Mutating an antibody Fv against a MoaD/ThiS family protein

The target is a MoaD/ThiS family protein from Actinomycetota.

Target sequence: MKVKLRNPDRLLEISGPRTVTALLNQLEVVSEGVLVIRDATLLTRDERLGPDDEIEIRPVLSGGSHPAGDGR

Starting Fv, with heavy (H:) and light (L:) chains each numbered sequentially: VH: EVQLVESGGGLVQPGGSLRLSCAASGFSVSSYYMHWVRQAPGKGLEWVAGIKPSRGLTYYADSVKGRFTISADTSKNTAYLQMNSLRAEDTAVYYCARADFWKGHAFDYWGQGTLVTVSS VL: DIQMTQSPSSLSASVGDRVTITCRASQFVDSDYLAWYQQKPGKAPKLLIYGASNLESGVPSRFSGSGSGTDFTLTISSLQPEDFATYYCQQTTPYLPTFGQGTKVEIK

Here is the predicted structure of the unmutated complex.
């Protein structure tokens, strides 16, 4: 799966994690401080992941919105 | 090497149908957003439709919704645009393009385009 | 829908000139989702800039992009003969990507 992290920006190709929780654990990212986004949809921590998924991980921003989480 | 080749354009009467194909090589269409973009003679670029085959996601511009259907056959590594109820304003060169997640979904590869002419 | 408005619609310039094209969005656009394309007559568009400021591979360094929020700029630092073309900005959200109307750069 392709993973883009923000702040600092990192582009990673990852295999193995099957859930958002497993992905965040592998990346050593504190889950409370981030939003996880797939195809403009916020994911929950138990959401399952596929090998072709494209995942954006963003820090939770105080007082702002992000483009993927607006509900469309 | 990444390549996209459109085919299926031609002359058709108003109310008619055409199916465009976008044959891809050098990557798997299942893993990318694939798009159709059209350009009327002497005009700018207009996005038409998009598909993410691995996610089963499809999106359409309002101008074509209900008349056009985007699809993909991952076994043939090909995206399609089925165009029904064609109108004179659908006359354009139709491009297929790949969107790259690493590049913020920018369209990094385009086909050569195929001309659709809707005229009586 | 996010409307993208380019300025100017056309311009005339000489080889060696600095050219600036602007793109204004009707709503906030995350810079990661802003692209610029070059199109020559009879050819498909070619990606120049992605993420507002990142140069696509093989694109000459005289091209640069900048901006954030609603205002974005493409700059050609020293116009070359091969740069006479039409330029498009695009906001690149995958469910409703939208293009600017284009800017034609012509030889003076």
């Amino acid at each position: 799966m392709k993973v883009k992290l923000r702040n600092p920006d990192r582009l990673l190709e990852i295999s193995g994690p099957r859930t958002v929780t497993a992905l965040l654990n592998q990346l050593e990212v504190v889950s409370e401080g981030v939003l996880v986004i797939r195809d403009a949809t916020l994911l929950t921590r138990d959401e399952r992941l596929g090998p072709d998924d494209e995942i954006e991980i963003r820090p939770v921003l105080s007082g702002g919105s992000h483009p993927a989480g607006d509900g469309r | 090497e990444v390549q996209l080749v459109e085919s299926g354009g031609g002359l058709v009467q108003p109310g008619g149908s055409l199916r465009l194909s976008c044959a891809a090589s050098g990557f798997s269409v299942s893993s990318y957003y694939m798009h159709w973009v059209r350009q009327a003679p002497g005009k700018g670029l207009e996005w038409v439709a998009g598909i993410k085959p691995s996610r089963g996601l499809t999106y359409y511009a309002d101008s074509v919704k209900g008349r056009f259907t985007i699809s993909a056959d991952t076994s043939k590594n090909t995206a399609y645009l089925q165009m029904n109820s064609l109108r004179a304003e659908d006359t354009a060169v139709y491009y297929c393009a790949r969107a790259d997640f690493w590049k913020g979904h920018a369209f990094d590869y385009w086909g050569q385009g195929t001309l659709v002419t809707v005229s009586s | 829908d996010i409307q993208m408005t380019q300025s100017p619609s056309s311009l005339s310039a000489s080889v060696g000139d600095r050219v600036t094209i602007t793109c204004r969005a009707s709503q906030f656009v995350d810079s990661d989702y802003l692209a610029w394309y070059q199109q020559k007559p009879g050819k498909a568009p070619k990606l120049l800039i992605y993420g507002a400021s990142n140069l696509e591979s093989g694109v000459p360094s005289r091209f640069s992009g900048s901006g954030s929020g609603t205002d974005f700029t493409l700059t050609i630092s020293s116009l070359q003969p091969e740069d006479f073309a039409t330029y498009y900005c695009q906001q690149t959200t995958p469910y409703l990507p939208t293009f600017g109307q284009g800017t034609k750069v012509e030889i003076k």

All structures and binding outcomes here were computed, not measured.

In trial 1, H:Y33Q+H:R55Y produced a large predicted loss in binding relative to the starting design. H:Y33 had hydrogen-bonded to the target's D39, while H:R55 had formed a salt bridge with it, despite lying against the like-charged R38. The variant could not be placed reliably, perhaps because both partners of D39 changed at once.

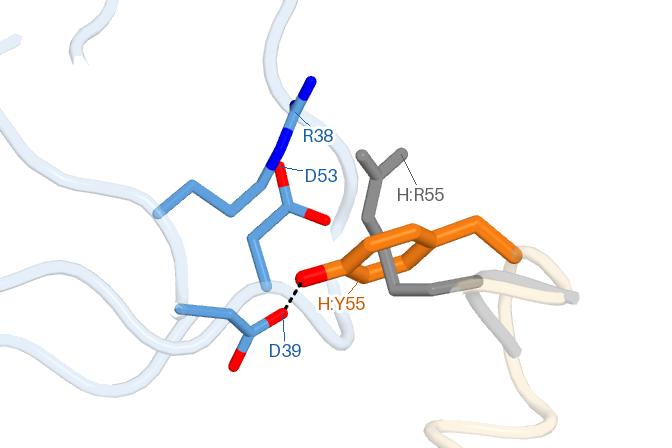
H:R55Y near the target's R38, D39 and D53, with the old side chain gray, the new one orange and target residues blue. In every panel, a dashed line is a polar contact in that particular model; the text follows the consensus of the predictions, so the two can differ.

When trial 2 put H:Y33H+H:F101T into the starting design, predicted affinity fell sharply, and no dependable complex emerged. H:F101, in CDR-H3, had rested on the target's strand residues K2, K4, E54 and I55. Even charged residues offer nonpolar stems to a ring, and threonine would cover less of them, though disturbing the H:Y33 hydrogen bond may also have mattered.

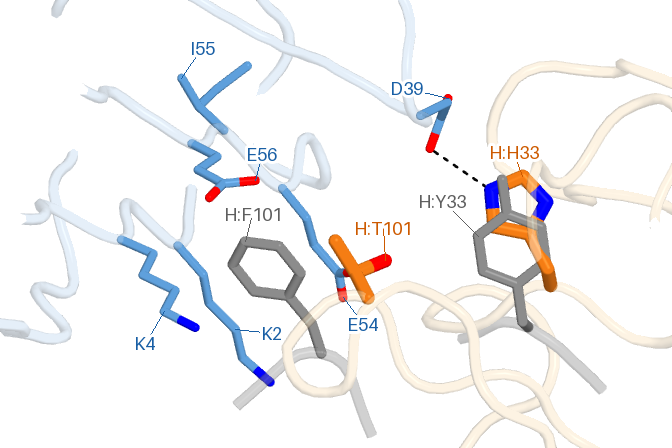
H:F101T+H:Y33H with the target's K2, K4, D39, E54, I55 and E56.

Once H:S54K+H:F101V+L:Y33N was in the sequence for trial 3, computed affinity was far lower. H:S54 had only grazed the target's D52, and L:Y33 had hydrogen-bonded to its E56. Valine keeps the hydrophobicity of H:F101 but not its broad face. With three changes and an uncertain binding mode, the cause could not be assigned.

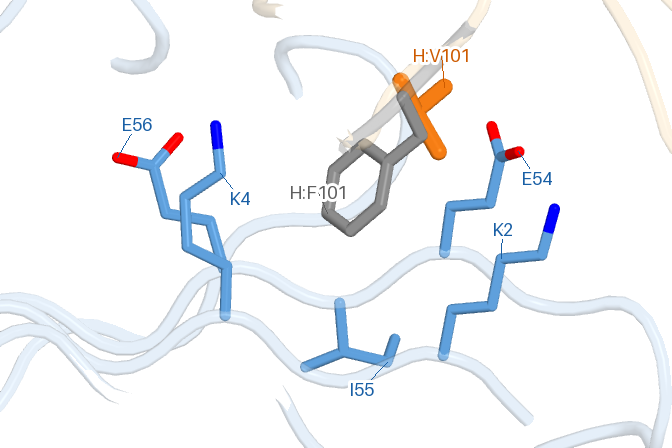
H:F101V, laid onto the earlier design's pose, with the target's K2, K4 and E54 to E56.

Trial 4 evaluated H:T58I+H:W102F, and the result was a tighter predicted binder, which became the best design so far. H:W102 had packed against the target's K2, V3 and L11, and phenylalanine kept K2 and L11. Elsewhere, H:Y32 gained a hydrogen bond to K2 and H:S31 settled against D52, while L:Y95 left the target's A40. The smaller ring may have let neighboring loops seat better. Position H:58 made no lasting contact either way, but an indirect contribution remained possible.

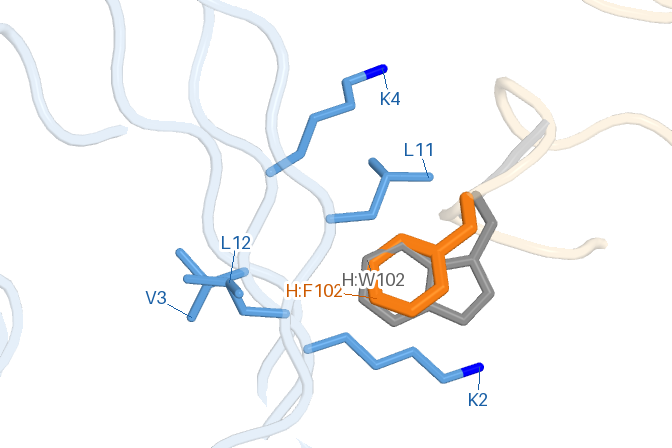
H:W102F beside the target's K2, V3, K4, L11 and L12.

In trial 5, H:R55N+L:Y95W was expected to weaken the complex compared with the new best design. Asparagine exchanged the salt bridge to the target's D39 for a neutral hydrogen bond and no longer leaned on R38. Tryptophan reached the target's A40, but the newly gained H:S31 and H:Y32 contacts disappeared. Arginine's charge pairing may have been worth the repulsion from R38.

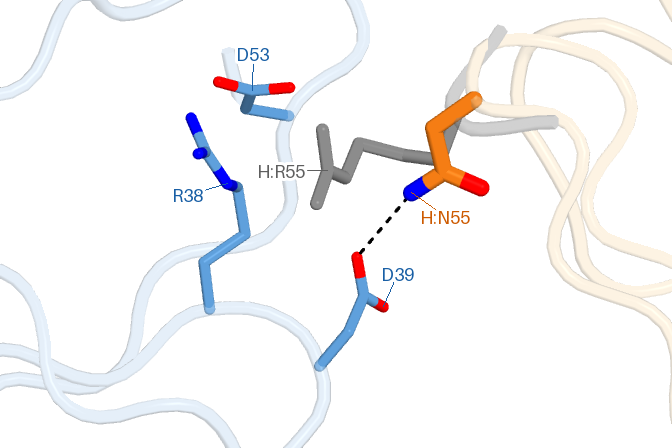
H:R55N near the target's R38, D39 and D53.

By the model's account, L:D32V+L:Y95F in trial 6 likely diminished binding greatly, leaving no trustworthy pose. L:D32, in CDR-L1, had formed salt bridges with the target's K4 and R6, although it also lay near the acidic E56. Valine cannot balance those positive charges. Since L:Y95 had no stable contact to lose, the missing aspartate was the likelier cause.

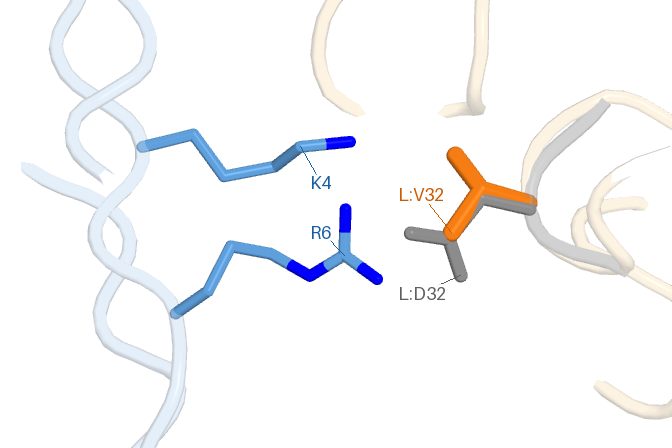
L:D32V, laid onto the earlier design's pose, with the target's K4 and R6.

Introduced in trial 7, H:S54F+L:T93S produced a loss in predicted binding. H:S54 had been lying against the target's D52, but phenylalanine found no lasting partner, and H:S31 also lost its packing there. Position L:93 stayed out of contact. A bulky ring probably suited this acidic loop less well than a small serine.

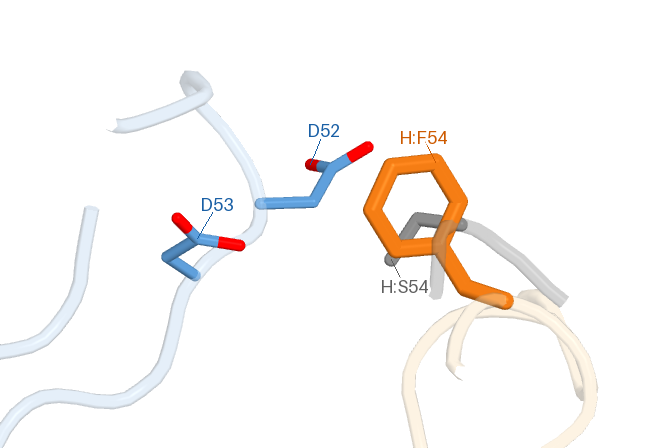
H:S54F near the target's D52 and D53.

With H:F101Y+L:F28H in the binder for trial 8, modelled affinity dropped steeply and the pose became unreliable. L:F28 had not engaged the target, whereas H:F101 now touched its K2, K4, E54, I55 and E56. Tyrosine adds only a hydroxyl, but in a snug site that group needs both room and a hydrogen-bond partner, and it may have lacked them.

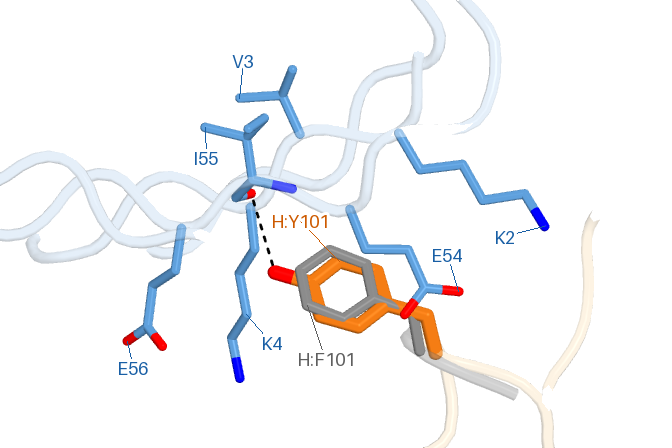
H:F101Y with the target's K2 to K4 and E54 to E56.

Once trial 9 added L:Y95M+L:P97A, predicted affinity was higher, and this became the best design so far. Methionine packed against the target's A40, which the tyrosine had stopped touching. A flexible nonpolar chain plausibly suits that small methyl group, although contact alone had not sufficed for tryptophan in trial 5. Position L:97 touched nothing steadily, but removing its proline may have helped CDR-L3 adjust.

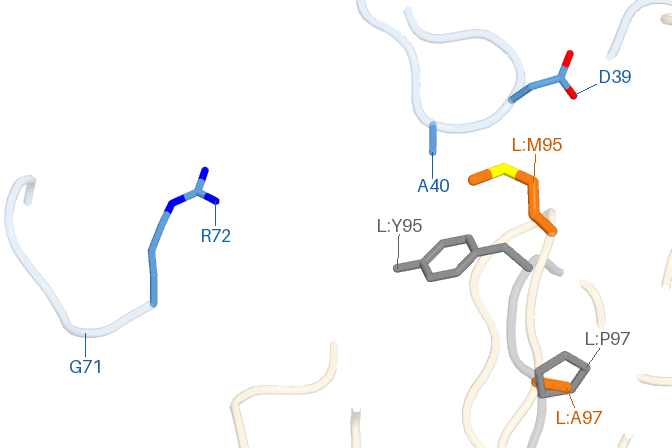
L:Y95M+L:P97A with the target's D39, A40, G71 and R72.

Trial 10 tested H:F101V+L:Y33F, which gave a far looser predicted binder than the updated best design. Valine again shrank the side chain lying across the target's strands, and phenylalanine removed the hydroxyl with which L:Y33 had bonded to the target's E56. The model found no convincing arrangement, so neither effect could be examined separately.

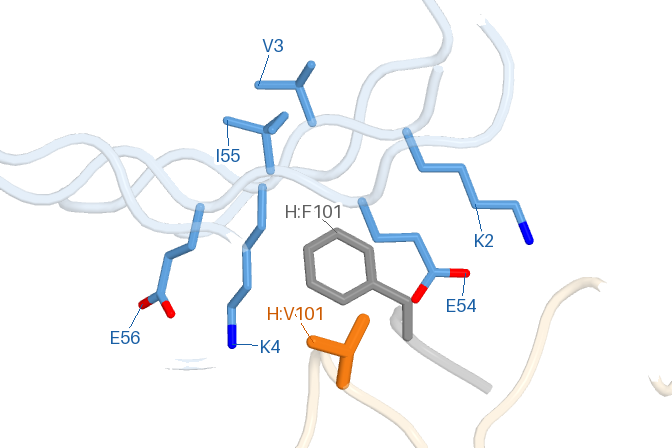
H:F101V with the target's K2 to K4 and E54 to E56.

In trial 11, H:Y32F+H:S54D+H:F101V was expected to weaken the complex severely, and its geometry was left in doubt. Besides losing the H:F101 ring, the variant lacked the H:Y32 hydroxyl that had bonded to the target's K2. It also put a negative charge where H:S54 had touched the target's D52. Any of these could have hurt.

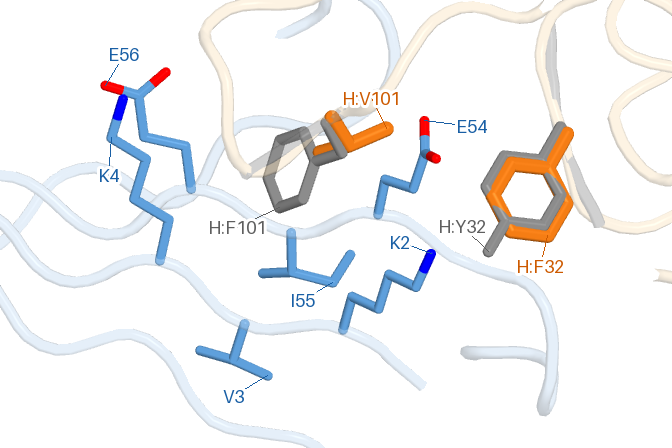
H:F101V+H:Y32F, laid onto the earlier design's pose, with the target's K2 to K4 and E54 to E56.

According to the model, H:S31W+H:Y33V+L:F28R in trial 12 likely reduced binding by a wide margin. Tryptophan still touched the target's D52 but lost serine's hydrogen bond, valine lost the bond to D39, and L:R28 found no partner. H:K52 left the backbone of the target's D52 for a salt bridge with D39, and H:Y32 released K2. The new salt bridge apparently could not make up for the disrupted hydrogen bonds.

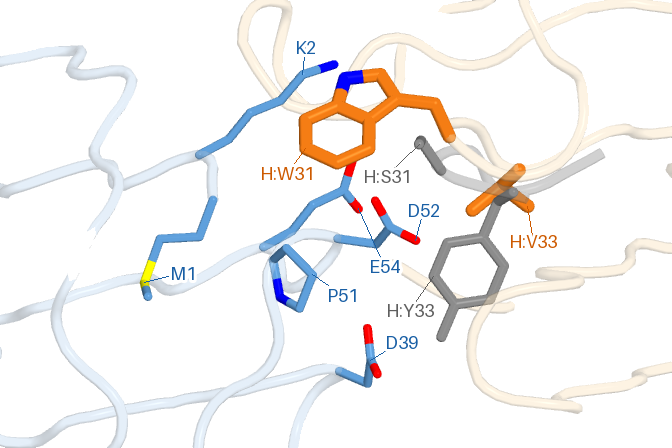
H:S31W+H:Y33V with the target's M1, K2, D39, P51, D52 and E54.

In trial 13, H:S31H+H:Y33S brought a predicted loss in binding. Histidine kept a hydrogen bond to the target's D52 and added a backbone-mediated one to K2, but serine seemed too short to reach D39. H:K52 again switched to D39, while H:Y32 and H:S54 lost their contacts. The shared pattern with trial 12 suggested that H:Y33 helped hold its neighbors in position.

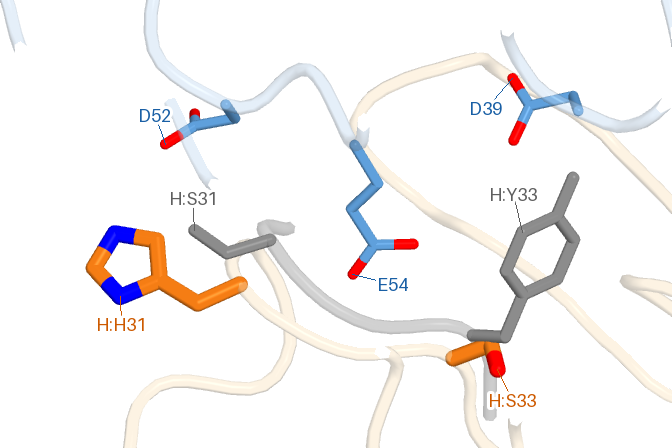
H:S31H+H:Y33S with the target's D39, D52 and E54.

When L:F28Y+L:D30E+L:M95K went into the binder in trial 14, computed affinity fell. L:D30 had formed salt bridges with the target's R6 and R58, and the longer glutamate kept only R58, so preserving charge did not preserve geometry. Lysine at L:95 gave up the nonpolar contact with the target's A40, and position L:28 remained unengaged. Either lost contact might explain the decline.

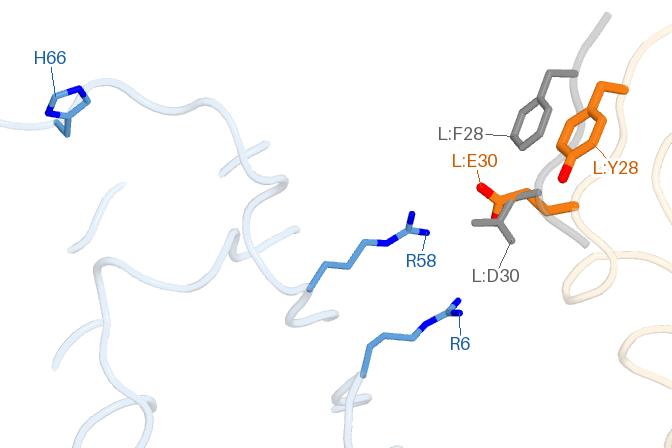
L:D30E+L:F28Y with the target's R6, R58 and H66.

With H:F101Y+L:D32A in the sequence for trial 15, predicted affinity was much lower, and no credible pose was found. Alanine removed the carboxylate with which L:D32 had paired with the target's R6, and tyrosine added a polar tip to the ring resting on the strands. Both positions had featured in earlier large losses, and this pairing could not separate them.

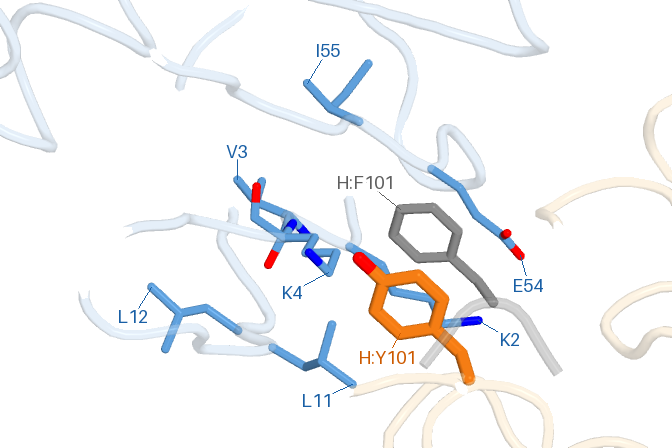
H:F101Y with the target's K2 to K4, L11, L12, E54 and I55.

Trial 16 examined H:S54I+H:R55H+H:F101Y, and the result was a much looser predicted binder with no well-defined placement. Isoleucine brought nonpolar bulk beside the target's D52, while histidine, shorter than arginine and mostly neutral, was unlikely to keep the salt bridge to D39. Tyrosine at H:101 again accompanied a large loss, this time with different partners.

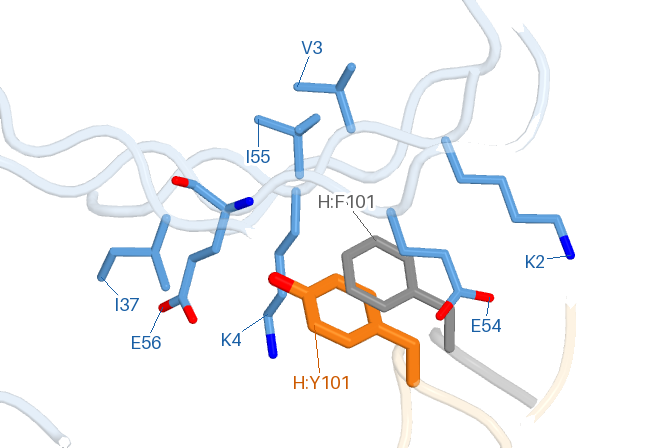
H:F101Y with the target's K2 to K4, I37 and E54 to E56.

In trial 17, H:S31A+L:F28Q+L:Y33E was expected to strengthen the complex, and it became the best design so far. Alanine kept the packing on the target's D52 without the hydrogen bond, L:E33 lost tyrosine's bond to E56, and L:Q28 made no lasting contact. Salt bridges from H:K52 to the target's E54 and from L:D30 to its R58 also vanished. In exchange, H:Y33 and H:K52 packed against E54, and H:F101 gained a backbone hydrogen bond to K4. The heavy chain may have seated more closely, but the mutated residues' own contacts did not explain the gain.

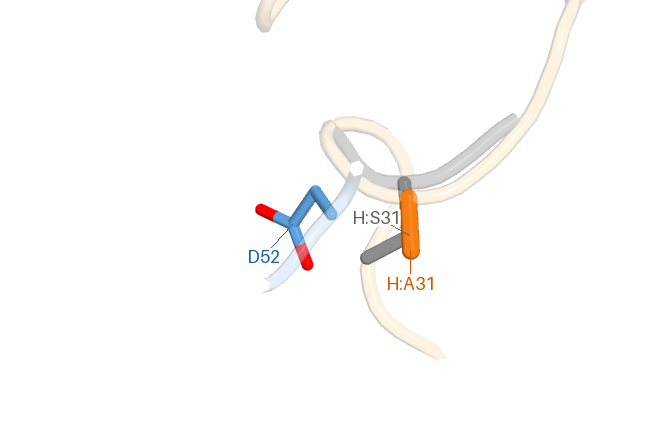
H:S31A beside the target's D52.

That design was the best overall, with a confidently modelled interface and far better predicted binding than the start. It carried H:T58I+H:W102F from trial 4, L:Y95M+L:P97A from trial 9 and H:S31A+L:F28Q+L:Y33E from trial 17.

Final Fv: VH: EVQLVESGGGLVQPGGSLRLSCAASGFSVSAYYMHWVRQAPGKGLEWVAGIKPSRGLIYYADSVKGRFTISADTSKNTAYLQMNSLRAEDTAVYYCARADFFKGHAFDYWGQGTLVTVSS VL: DIQMTQSPSSLSASVGDRVTITCRASQQVDSDELAWYQQKPGKAPKLLIYGASNLESGVPSRFSGSGSGTDFTLTISSLQPEDFATYYCQQTTPMLATFGQGTKVEIK

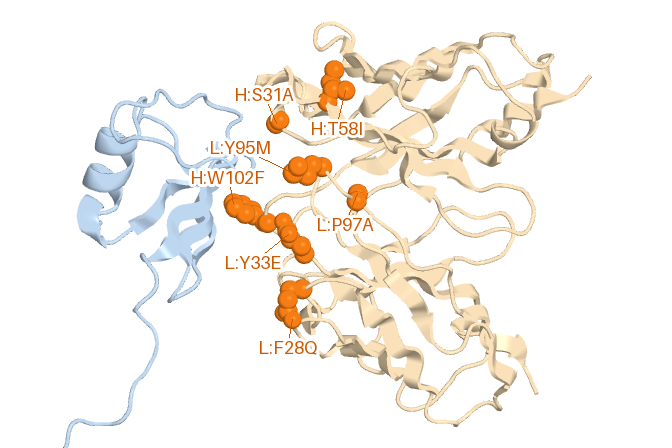
The final complex, with the target pale blue, the binder pale orange and the side chains that differ from the start as orange spheres.

Against this target, the predictions favored two phenylalanines on the exposed strands. H:F101 covered the target's K2, K4 and E54 to E56, and H:F102 covered K2, K4 and L11 to E13. Every variant with threonine, valine or tyrosine at H:101 fared far worse, although none changed that position alone.

Around the rings, the predictions favored well-placed polar partners: H:Y33 and a positive H:R55 for the target's D39, H:Y32 and an acidic H:D100 for K2, H:H105 for E54, and an acidic L:D32 for K4 and R6. The target's D52 took hydrogen bonds from H:S30 and H:K52 and was best flanked by small residues, alanine or serine at H:31 and serine at H:54. Methionine at L:95 came with a gain, though its A40 contact was absent from the final model, and the L:Y33 hydrogen bond proved dispensable.

The changes that the predictions argued against, always in combination with others, were replacing H:F101 or H:Y33, removing the charge at H:55 or L:32, and crowding the target's D52 with larger side chains.